Substitutions in an antibody Fv designed against ribosomal protein uL3c

The target was large ribosomal subunit protein uL3c (RPL3) from Bigelowiella natans, possibly a single domain of it. The site consisted mostly of loops, with some helix and strand, and included many charged and polar residues.

Target sequence: AAAARASSSALVALPGGRMIEVPHMTKDYRDVKVCSRQRKWEIREHMRDPIKMGLMGTKAGMTTYYDDEGIAHPVTVIALEAGNVVTQVKTKETDGYDAVQLAYKETRDRTIPWPERQHLRKHGNVKAMKHLKEFKIADVSEFTPGQQLKAEELFEVGDLVDVSGTSSGKGFQGSIRRWGMKRGPMSHGSKSHRQHGSIGCSATPSRVYKGLKMAGRMGNERKTVKKLPVMMVNDEEKYIVVRGSVPGKKGTIVELRPTKIVGKHC

Starting Fv: VH: QVQLVQSGAEVKKPGASVKVSCKASGYTFTDYYMHWVRQAPGQGLEWMGYINPSGGYTKYNEKFKGKATMTSDTSASTAYMELSSLRSDDTAVYYCARGDLYWGYFDYWGQGTTVTVSS VL: DIVMTQSPSTLSASVGDRVTITCKASQSIDSYVAWYQQKPGKAPKLLISDASSLQSGVPSRFSGSGSGTEFTLTISSLQPDDFATYFCQQYDESPYTFGQGTKLEIK

Folding the sequences together gives this model.
Amino acid sequence: AAAARASSSALVALPGGRMIEVPHMTKDYRDVKVCSRQRKWEIREHMRDPIKMGLMGTKAGMTTYYDDEGIAHPVTVIALEAGNVVTQVKTKETDGYDAVQLAYKETRDRTIPWPERQHLRKHGNVKAMKHLKEFKIADVSEFTPGQQLKAEELFEVGDLVDVSGTSSGKGFQGSIRRWGMKRGPMSHGSKSHRQHGSIGCSATPSRVYKGLKMAGRMGNERKTVKKLPVMMVNDEEKYIVVRGSVPGKKGTIVELRPTKIVGKHC
Amino acid sequence: QVQLVQSGAEVKKPGASVKVSCKASGYTFTDYYMHWVRQAPGQGLEWMGYINPSGGYTKYNEKFKGKATMTSDTSASTAYMELSSLRSDDTAVYYCARGDLYWGYFDYWGQGTTVTVSS
Amino acid sequence: DIVMTQSPSTLSASVGDRVTITCKASQSIDSYVAWYQQKPGKAPKLLISDASSLQSGVPSRFSGSGSGTEFTLTISSLQPDDFATYFCQQYDESPYTFGQGTKLEIK
Repeated sequence: AAAARASSSALVALPGGRMIEVPHMTKDYRDVKVCSRQRKWEIREHMRDPIKMGLMGTKAGMTTYYDDEGIAHPVTVIALEAGNVVTQVKTKETDGYDAVQLAYKETRDRTIPWPERQHLRKHGNVKAMKHLKEFKIADVSEFTPGQQLKAEELFEVGDLVDVSGTSSGKGFQGSIRRWGMKRGPMSHGSKSHRQHGSIGCSATPSRVYKGLKMAGRMGNERKTVKKLPVMMVNDEEKYIVVRGSVPGKKGTIVELRPTKIVGKHC
Repeated sequence: QVQLVQSGAEVKKPGASVKVSCKASGYTFTDYYMHWVRQAPGQGLEWMGYINPSGGYTKYNEKFKGKATMTSDTSASTAYMELSSLRSDDTAVYYCARGDLYWGYFDYWGQGTTVTVSS
Repeated sequence: DIVMTQSPSTLSASVGDRVTITCKASQSIDSYVAWYQQKPGKAPKLLISDASSLQSGVPSRFSGSGSGTEFTLTISSLQPDDFATYFCQQYDESPYTFGQGTKLEIK
């Protein structure tokens, strides 16, 4: 047990500076290898499962652990900061679709506009939170406004989750610097060349806009990394560990949702 | 009229635990947060944390995390705080206090529960 | 953590006097300050919230002022019933913290 040669642990700092040690974990996730008739049937049955509730968290950092065979596995620690409180519960009768809204990451009351504070008050008397996110799920009957969600009740070790977050936002700053290095020279003159970035609008800065186009797509986009195994869930210490990397840098707010689609080769 | 009535004084030995109750009346229990504040003998006041009775959301002052556990029973309009692994420096008066809506100040207080930890 | 520092620690005054108790915050907390009165053996009682808003049922001789980092509680004409310890408290961010208290002794 404790003699698992491949196990490793490392300290990871949570928001607020608290340190946790990620203990040894045995590998506990599912792998899809072969797309047989039986496997295709299993995938179709999984697709019919009702969509279940997810959570929000904060990327705390990454570490490496070694399994029983000595193979290194990167893992990401996702902190569960104050929050994950149900606010508004939507139903087909009231809103035309079923969804549960979560509030995440407690903040000062004064940072939240009055209309949002009234919304939180009306829906569970929830403290001011920085993030509100809606989760469309199949069955909202188990959720009530004000309810604190617990990760151990929603996820088990070995479950596959999709983790969504925002990519790093540094690409836009490059365009703010104007890459002016390019803009000036290009406005000298070969204007016919730039006609078809479709943006004749850019009569002057068209060349710089080529670099700007590429920069405008680097980062600041929602990304989802799918099928990450849950390696550990700990509500007392307020973290979840998943295998692999998640979008964004340390501190990025992420959304964890149960994976619906399994089996890449089918 | 709003009233918070706490359980009686407790004398405990080091290592034991104690659970203090706070019964609320005169208002809708689930509309307000319940806070806990301690006052050691001859000392000032320390905020320990709160619970939202609607759904059980809690927040603890890091100083008391692991020491205090806050719960509530909405059917009985009662909030609870359990202190574990008691030490002599846990000797204090513990107050429950109702938090105003959205704000962290306390408009109504319980009478206090003295917890004494001695051999 | 936001530190609230009260002064003076002890104040002696006579009935009818005007007294002022000061509370300083270690960082700006806007107007998110409350004041409490605590008599020996009793729970604290809320006097003022939002730096200056008088709680219902509190005599008008009590007033509060200030914003940012410095706040005051003033009793305009001290009465015998005002013998007590007074605490300021910030509620701008958790953990909510109290000043160390000011004991008001009536001569």

HC and LC mark the binder's heavy and light chains, and numbering runs sequentially along each chain, without an antibody scheme. All structures and outcomes here were computed predictions, and none was measured at the bench.

Round 1 made HC Lys59→Arg in CDR-H2, HC Lys65→Arg in the framework and HC Asp100→Glu in CDR-H3. The starting Fv had no reliable placement on the target, so the old residues had no assignable contacts. The variant ranked just as poorly and was dropped. These charge-preserving substitutions left the placement unresolved.

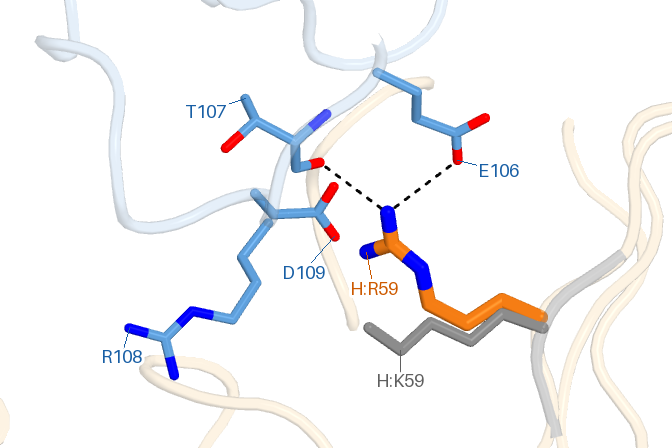
HC Lys59→Arg with target Glu106, Thr107, Arg108 and Asp109, the old binder overlaid on the new pose (old side chain gray, new orange, target residues blue). The close-ups each come from a single predicted structure, whose polar contacts are dashed; the discussion ignores those that don't recur across predictions.

Round 2, again from the unplaced starting Fv, made HC Ser54→Thr and HC Thr58→Glu in CDR-H2. The pair ranked far better and became the working design. In the now defined complex, HC Thr54 rested against target Gly124, while HC Glu58 grazed target Gln148. Threonine's extra methyl group may suit the exposed backbone at a glycine, but neither substitution was tested alone.

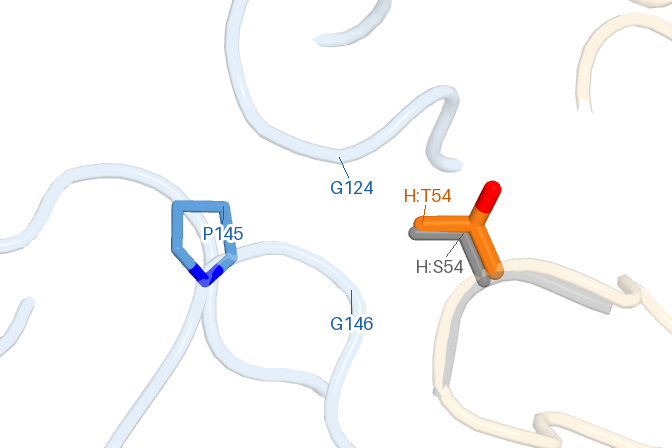
HC Ser54→Thr with target Gly124, Pro145 and Gly146.

Round 3 combined HC Thr54→Ser, at the contact with target Gly124, and HC Trp103→Glu in CDR-H3, where the tryptophan had brushed target Asp109, Arg117 and Lys127. Predicted binding was probably weaker, and neither was kept. HC Ser54 only skimmed target Gly124, Pro145 and Gly146, and HC Glu103 found no lasting partner, although HC Tyr102 gained contacts with target Val126 and Ala128. Looser packing without the methyl group was a plausible cause.

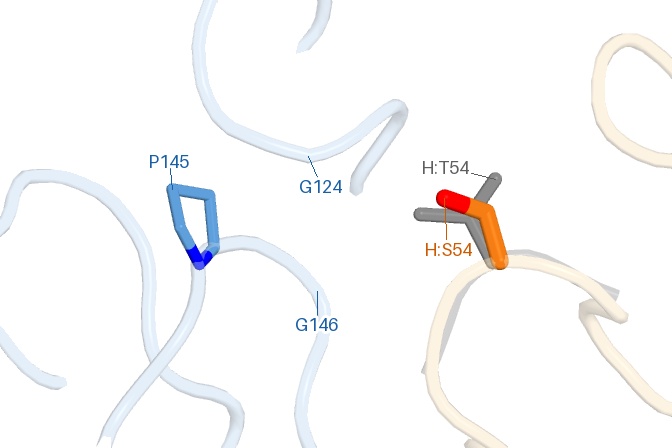
HC Thr54→Ser beside target Gly124, Pro145 and Gly146.

Round 4 paired HC Trp103→Glu with HC Glu58→Thr, replacing the lightly engaged tryptophan and the glutamate that grazed target Gln148. This variant ranked worse and was set aside. HC Thr58 hydrogen-bonded through its backbone to target Gln148, HC Glu103 just reached target Asp109, and LC Asp92 gained packing against target Arg108. These contacts did not explain the decline.

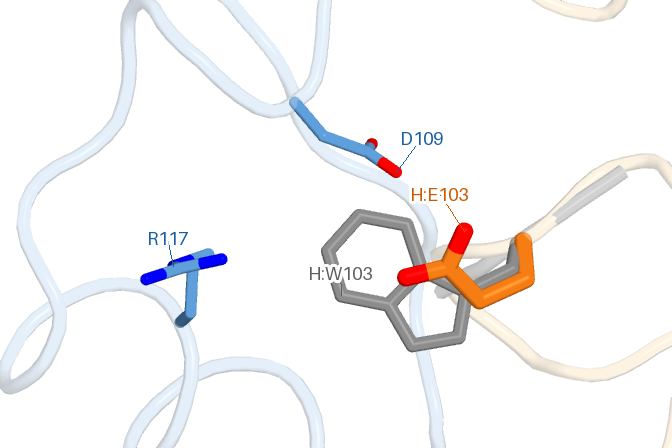
HC Trp103→Glu with target Asp109 and Arg117.

Round 5 made LC Tyr32→Trp in CDR-L1 and LC Asp92→Leu in CDR-L3. Both old residues lay against target Arg110, and the aspartate formed salt bridges with target Arg108 and Arg110. The substitutions were predicted to weaken binding greatly and were discarded. No dependable complex emerged. Leucine cannot pair with arginine's charge, a likely cost, though the bulkier tryptophan may also have interfered.

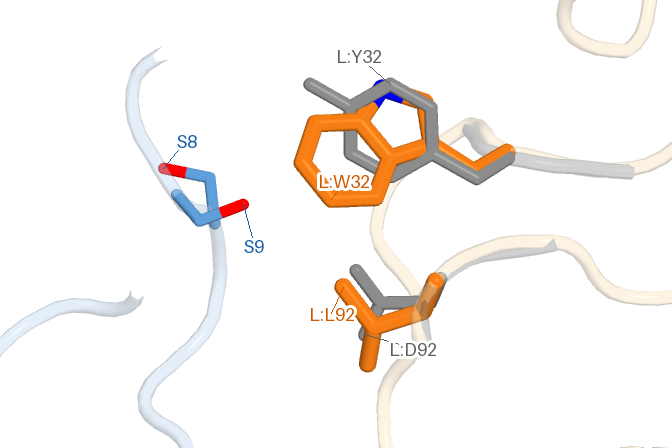
LC Asp92→Leu and LC Tyr32→Trp with target Ser8 and Ser9, the old binder overlaid on the new pose.

Round 6 made HC Tyr102→Trp and HC Trp103→Glu. The tyrosine had packed against target Asp109, Arg117 and Arg121, while its neighbor made only glancing contacts. Ranking slightly higher, this became the working design. HC Trp102 kept those partners and added target Ala128, and HC Glu103 brushed target Asp109. The larger ring may have covered more surface, but its contribution was not isolated.

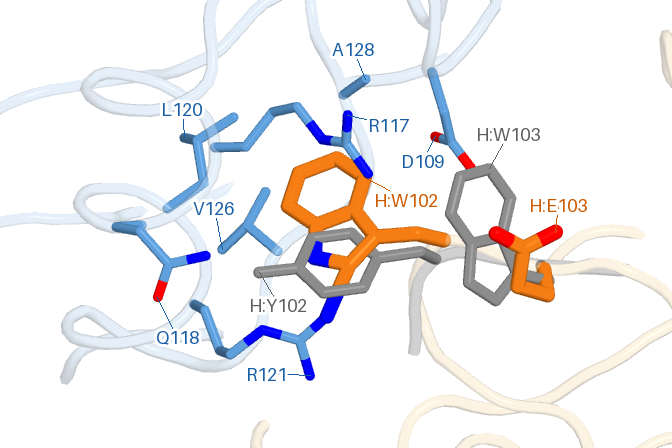
HC Tyr102→Trp and HC Trp103→Glu with target Asp109, Arg117, Arg121 and Ala128.

Round 7 tested HC Tyr57→His in CDR-H2. The tyrosine lay across target Val85, Glu106, Met129 and Gln148 and hydrogen-bonded to Glu106. Predicted binding was far weaker, so tyrosine stayed. Histidine kept the Val85 contact and hydrogen-bonded to Gln148, but HC Tyr50 lost its hydrogen bond to target Glu106, HC Lys59 its packing there, and HC Leu101 its backbone bond to target Lys127. New hydrogen bonds to target Arg110 and Arg121 did not compensate. The shorter side chain apparently could not span this patch, loosening its neighbors too.

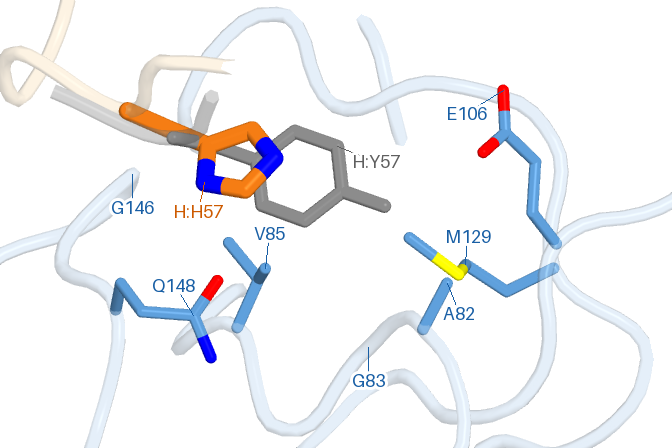
HC Tyr57→His among target Val85, Glu106, Met129 and Gln148.

Round 8 made HC Asp100→Glu, HC Glu103→Ser and, in CDR-L2, LC Gln55→Glu. The aspartate had a salt bridge with target Arg121, the glutamate grazed target Asp109, and the glutamine had no consistent contact. The variant probably ranked lower and was not adopted. HC Glu100 preserved the bridge, HC Ser103 skimmed target Asp109 and Lys127, and LC Glu55 stayed unengaged. Such similar contacts offered no clear explanation.

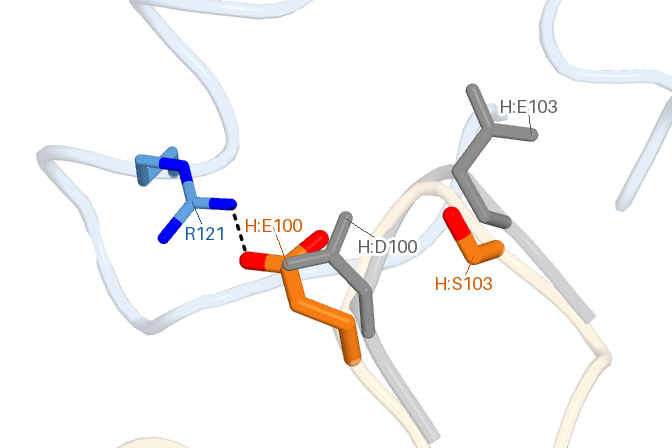
HC Asp100→Glu and HC Glu103→Ser with target Arg121.

Round 9 made HC Tyr33→Gln in CDR-H1, HC Tyr57→Ile and LC Asp30→Tyr in CDR-L1. HC Tyr33 had packed against target Asn125 and Lys127 and hydrogen-bonded to their backbone, HC Tyr57 covered the patch around target Glu106, and LC Asp30 formed a salt bridge with target Arg110. The trio ranked far worse and was dropped. The Fv could no longer be placed with confidence. Losing two hydroxyl-bearing rings and a charge pair probably mattered, in unknown proportions.

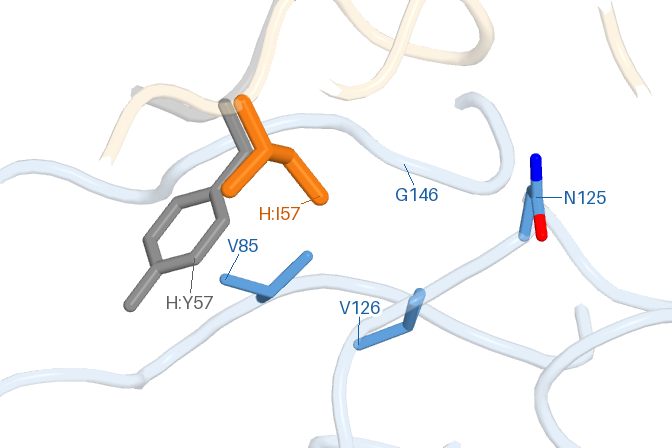
HC Tyr57→Ile with target Val85, Asn125, Val126 and Gly146, the old binder overlaid on the new pose.

Round 10 made HC Asp100→Glu, HC Trp102→Tyr and LC Ser94→Thr in CDR-L3. The aspartate paired with target Arg121, the tryptophan lay on target Asp109, Arg117, Arg121 and Ala128, and the serine had no stable partner. Together they were predicted to strengthen binding, and all entered the working design. HC Glu100 held the salt bridge, and LC Thr94 grazed target Glu106. HC Tyr102 retained the packing, added target Lys127 and hydrogen-bonded to the backbone of target Arg117 and Val126. Its hydroxyl may have anchored the loop, but tyrosine had lacked those bonds going into round 6, so any advantage seemed to depend on its neighbors.

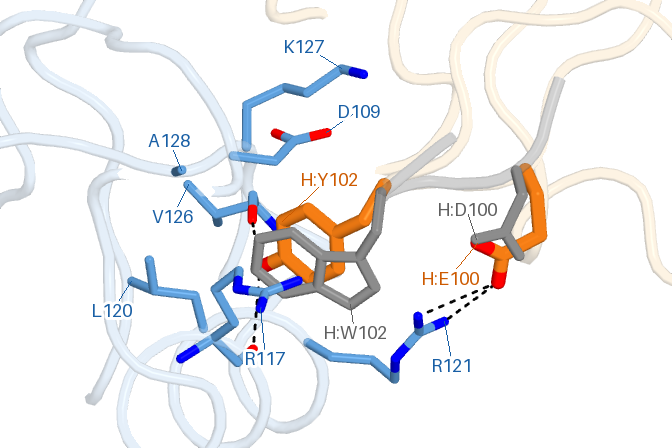
HC Trp102→Tyr and HC Asp100→Glu with target Asp109, Arg117, Arg121, Val126, Lys127 and Ala128.

Round 11 tried LC Ser28→Asp in CDR-L1, where serine lightly touched target Arg110. The ranking was about the same, and serine stayed. The aspartate hydrogen-bonded to Arg110 through its backbone but formed no salt bridge, which may be why the added charge brought little.

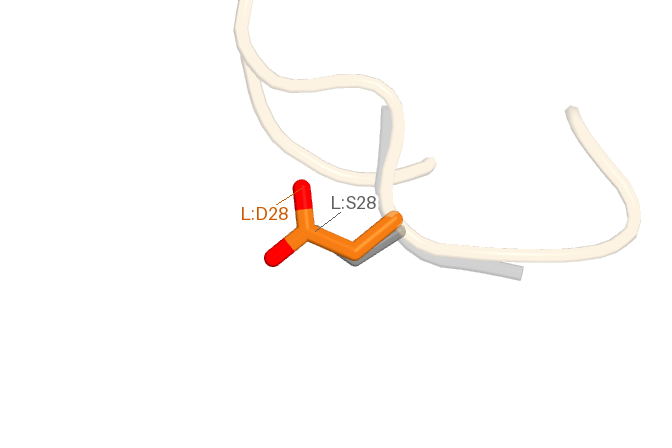
LC Ser28→Asp, with no target residue near enough to draw.

Round 12 combined HC Lys65→Arg and HC Glu103→Ser. The lysine had skimmed target Glu236 and Lys238, and the glutamate target Asp109. The pair was predicted to diminish binding sharply and was discarded. No trustworthy pose remained, and the faint original contacts did not account for so large a change.

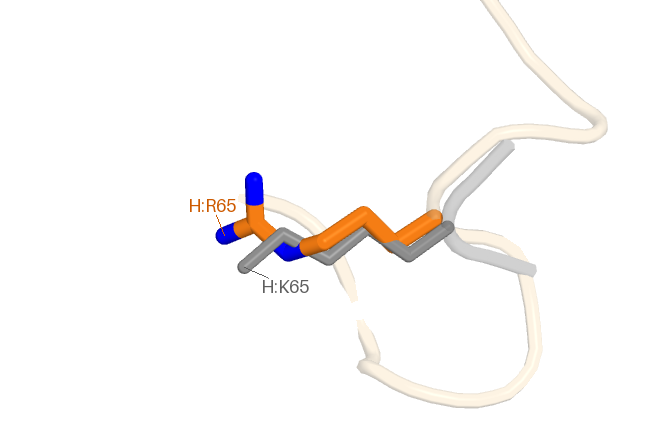
HC Lys65→Arg, the old binder overlaid on the new pose, with no target residue near enough to draw.

Round 13 made HC Lys65→Arg alone, at the same light contact with target Glu236 and Lys238. Predicted binding was essentially unchanged, and the working design stood. The arginine formed a salt bridge with target Glu237, hydrogen-bonded to the backbone of target Glu236 and pressed against target Arg18. HC Glu62 also paired with Arg18 and HC Lys59 reached target Ala82, while HC Gly55 lost a backbone hydrogen bond with target Gln148. That loss and repulsion between the arginines may have offset the gains. The result pointed to HC Glu103→Ser as the liability in round 12, at least alongside HC Arg65.

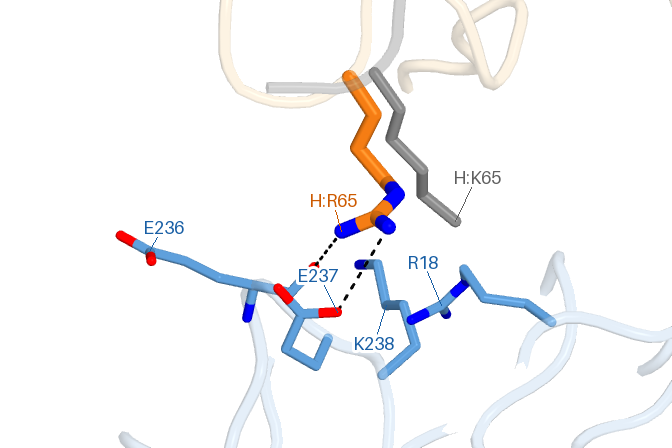
HC Lys65→Arg with target Arg18, Glu236, Glu237 and Lys238.

Round 14 made HC Tyr57→His, HC Tyr102→Trp and HC Glu103→His. HC Tyr57 had engaged target Val85, Glu106 and Met129, HC Tyr102 had packed broadly and bonded to the backbone of target Arg117 and Val126, and HC Glu103 had grazed target Asp109. This ranked far lower and was not kept. Its placement was uncertain. Round 7 made HC His57 the leading suspect, though the other substitutions could have contributed.

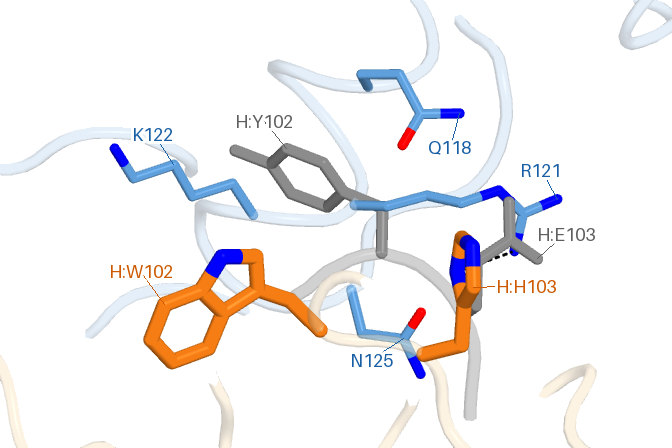
HC Tyr102→Trp and HC Glu103→His with target Gln118, Arg121, Lys122 and Asn125, the old binder overlaid on the new pose.

Round 15 joined HC Lys65→Arg with HC Gly104→Ser in CDR-H3. The lysine brushed target Glu236 and Lys238, and the glycine had no persistent contact. The combination was predicted to boost binding, and both were kept. HC Ser104 hydrogen-bonded to target Lys127, HC Arg65 repeated its round 13 contacts, and HC Glu62 again paired with target Arg18. Since arginine alone had changed little, serine probably supplied the gain, through its new bond or by stiffening the loop.

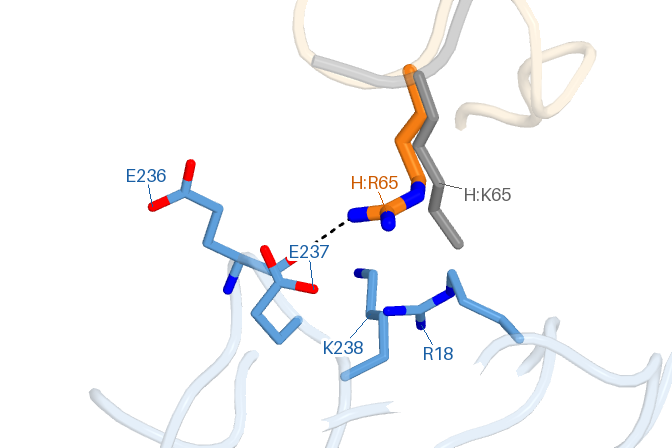
HC Lys65→Arg beside target Arg18, Glu236, Glu237 and Lys238.

The round 15 design was the best overall, ranking far above the start with a confidently predicted interface. It differed from the start by HC Thr54, Glu58, Arg65, Glu100, Glu103 and Ser104, and LC Thr94.

Final Fv: VH: QVQLVQSGAEVKKPGASVKVSCKASGYTFTDYYMHWVRQAPGQGLEWMGYINPTGGYEKYNEKFRGKATMTSDTSASTAYMELSSLRSDDTAVYYCARGELYESYFDYWGQGTTVTVSS VL: DIVMTQSPSTLSASVGDRVTITCKASQSIDSYVAWYQQKPGKAPKLLISDASSLQSGVPSRFSGSGSGTEFTLTISSLQPDDFATYFCQQYDETPYTFGQGTKLEIK

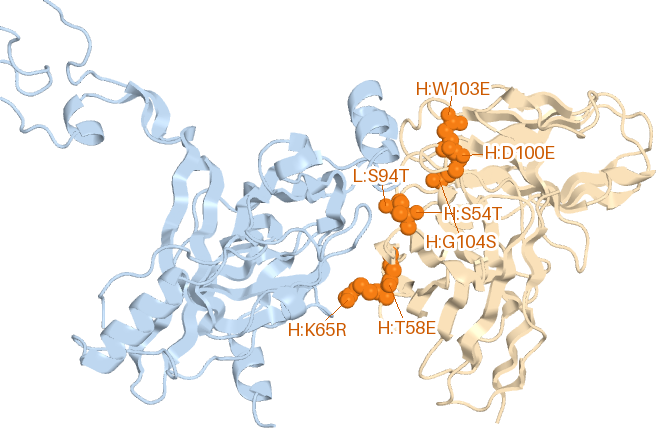
The whole final complex, target pale blue and binder pale orange, with side chains that differ from the start as orange spheres.

Against this target, the predictions favored tyrosines that both packed and hydrogen-bonded: HC Tyr57 at target Val85, Glu106 and Met129, HC Tyr33 at target Asn125 and Lys127, and HC Tyr102 between the target's Arg117 helix and Val126 loop. Along that loop they favored threonine at HC 54 and serine at HC 104, with the unchanged HC Leu101 supplying nonpolar packing. Acidic side chains met the target's arginines: HC Glu100 at Arg121, HC Glu62 at Arg18, LC Asp30 at Arg110, and LC Asp92 at Arg108 and Arg110.

The predictions most directly disfavored histidine at HC 57. On evidence from combined substitutions, they also argued against replacing HC Tyr33, trading those LC aspartates for uncharged residues, or shortening HC Glu103 to serine, despite its slight contact with the target.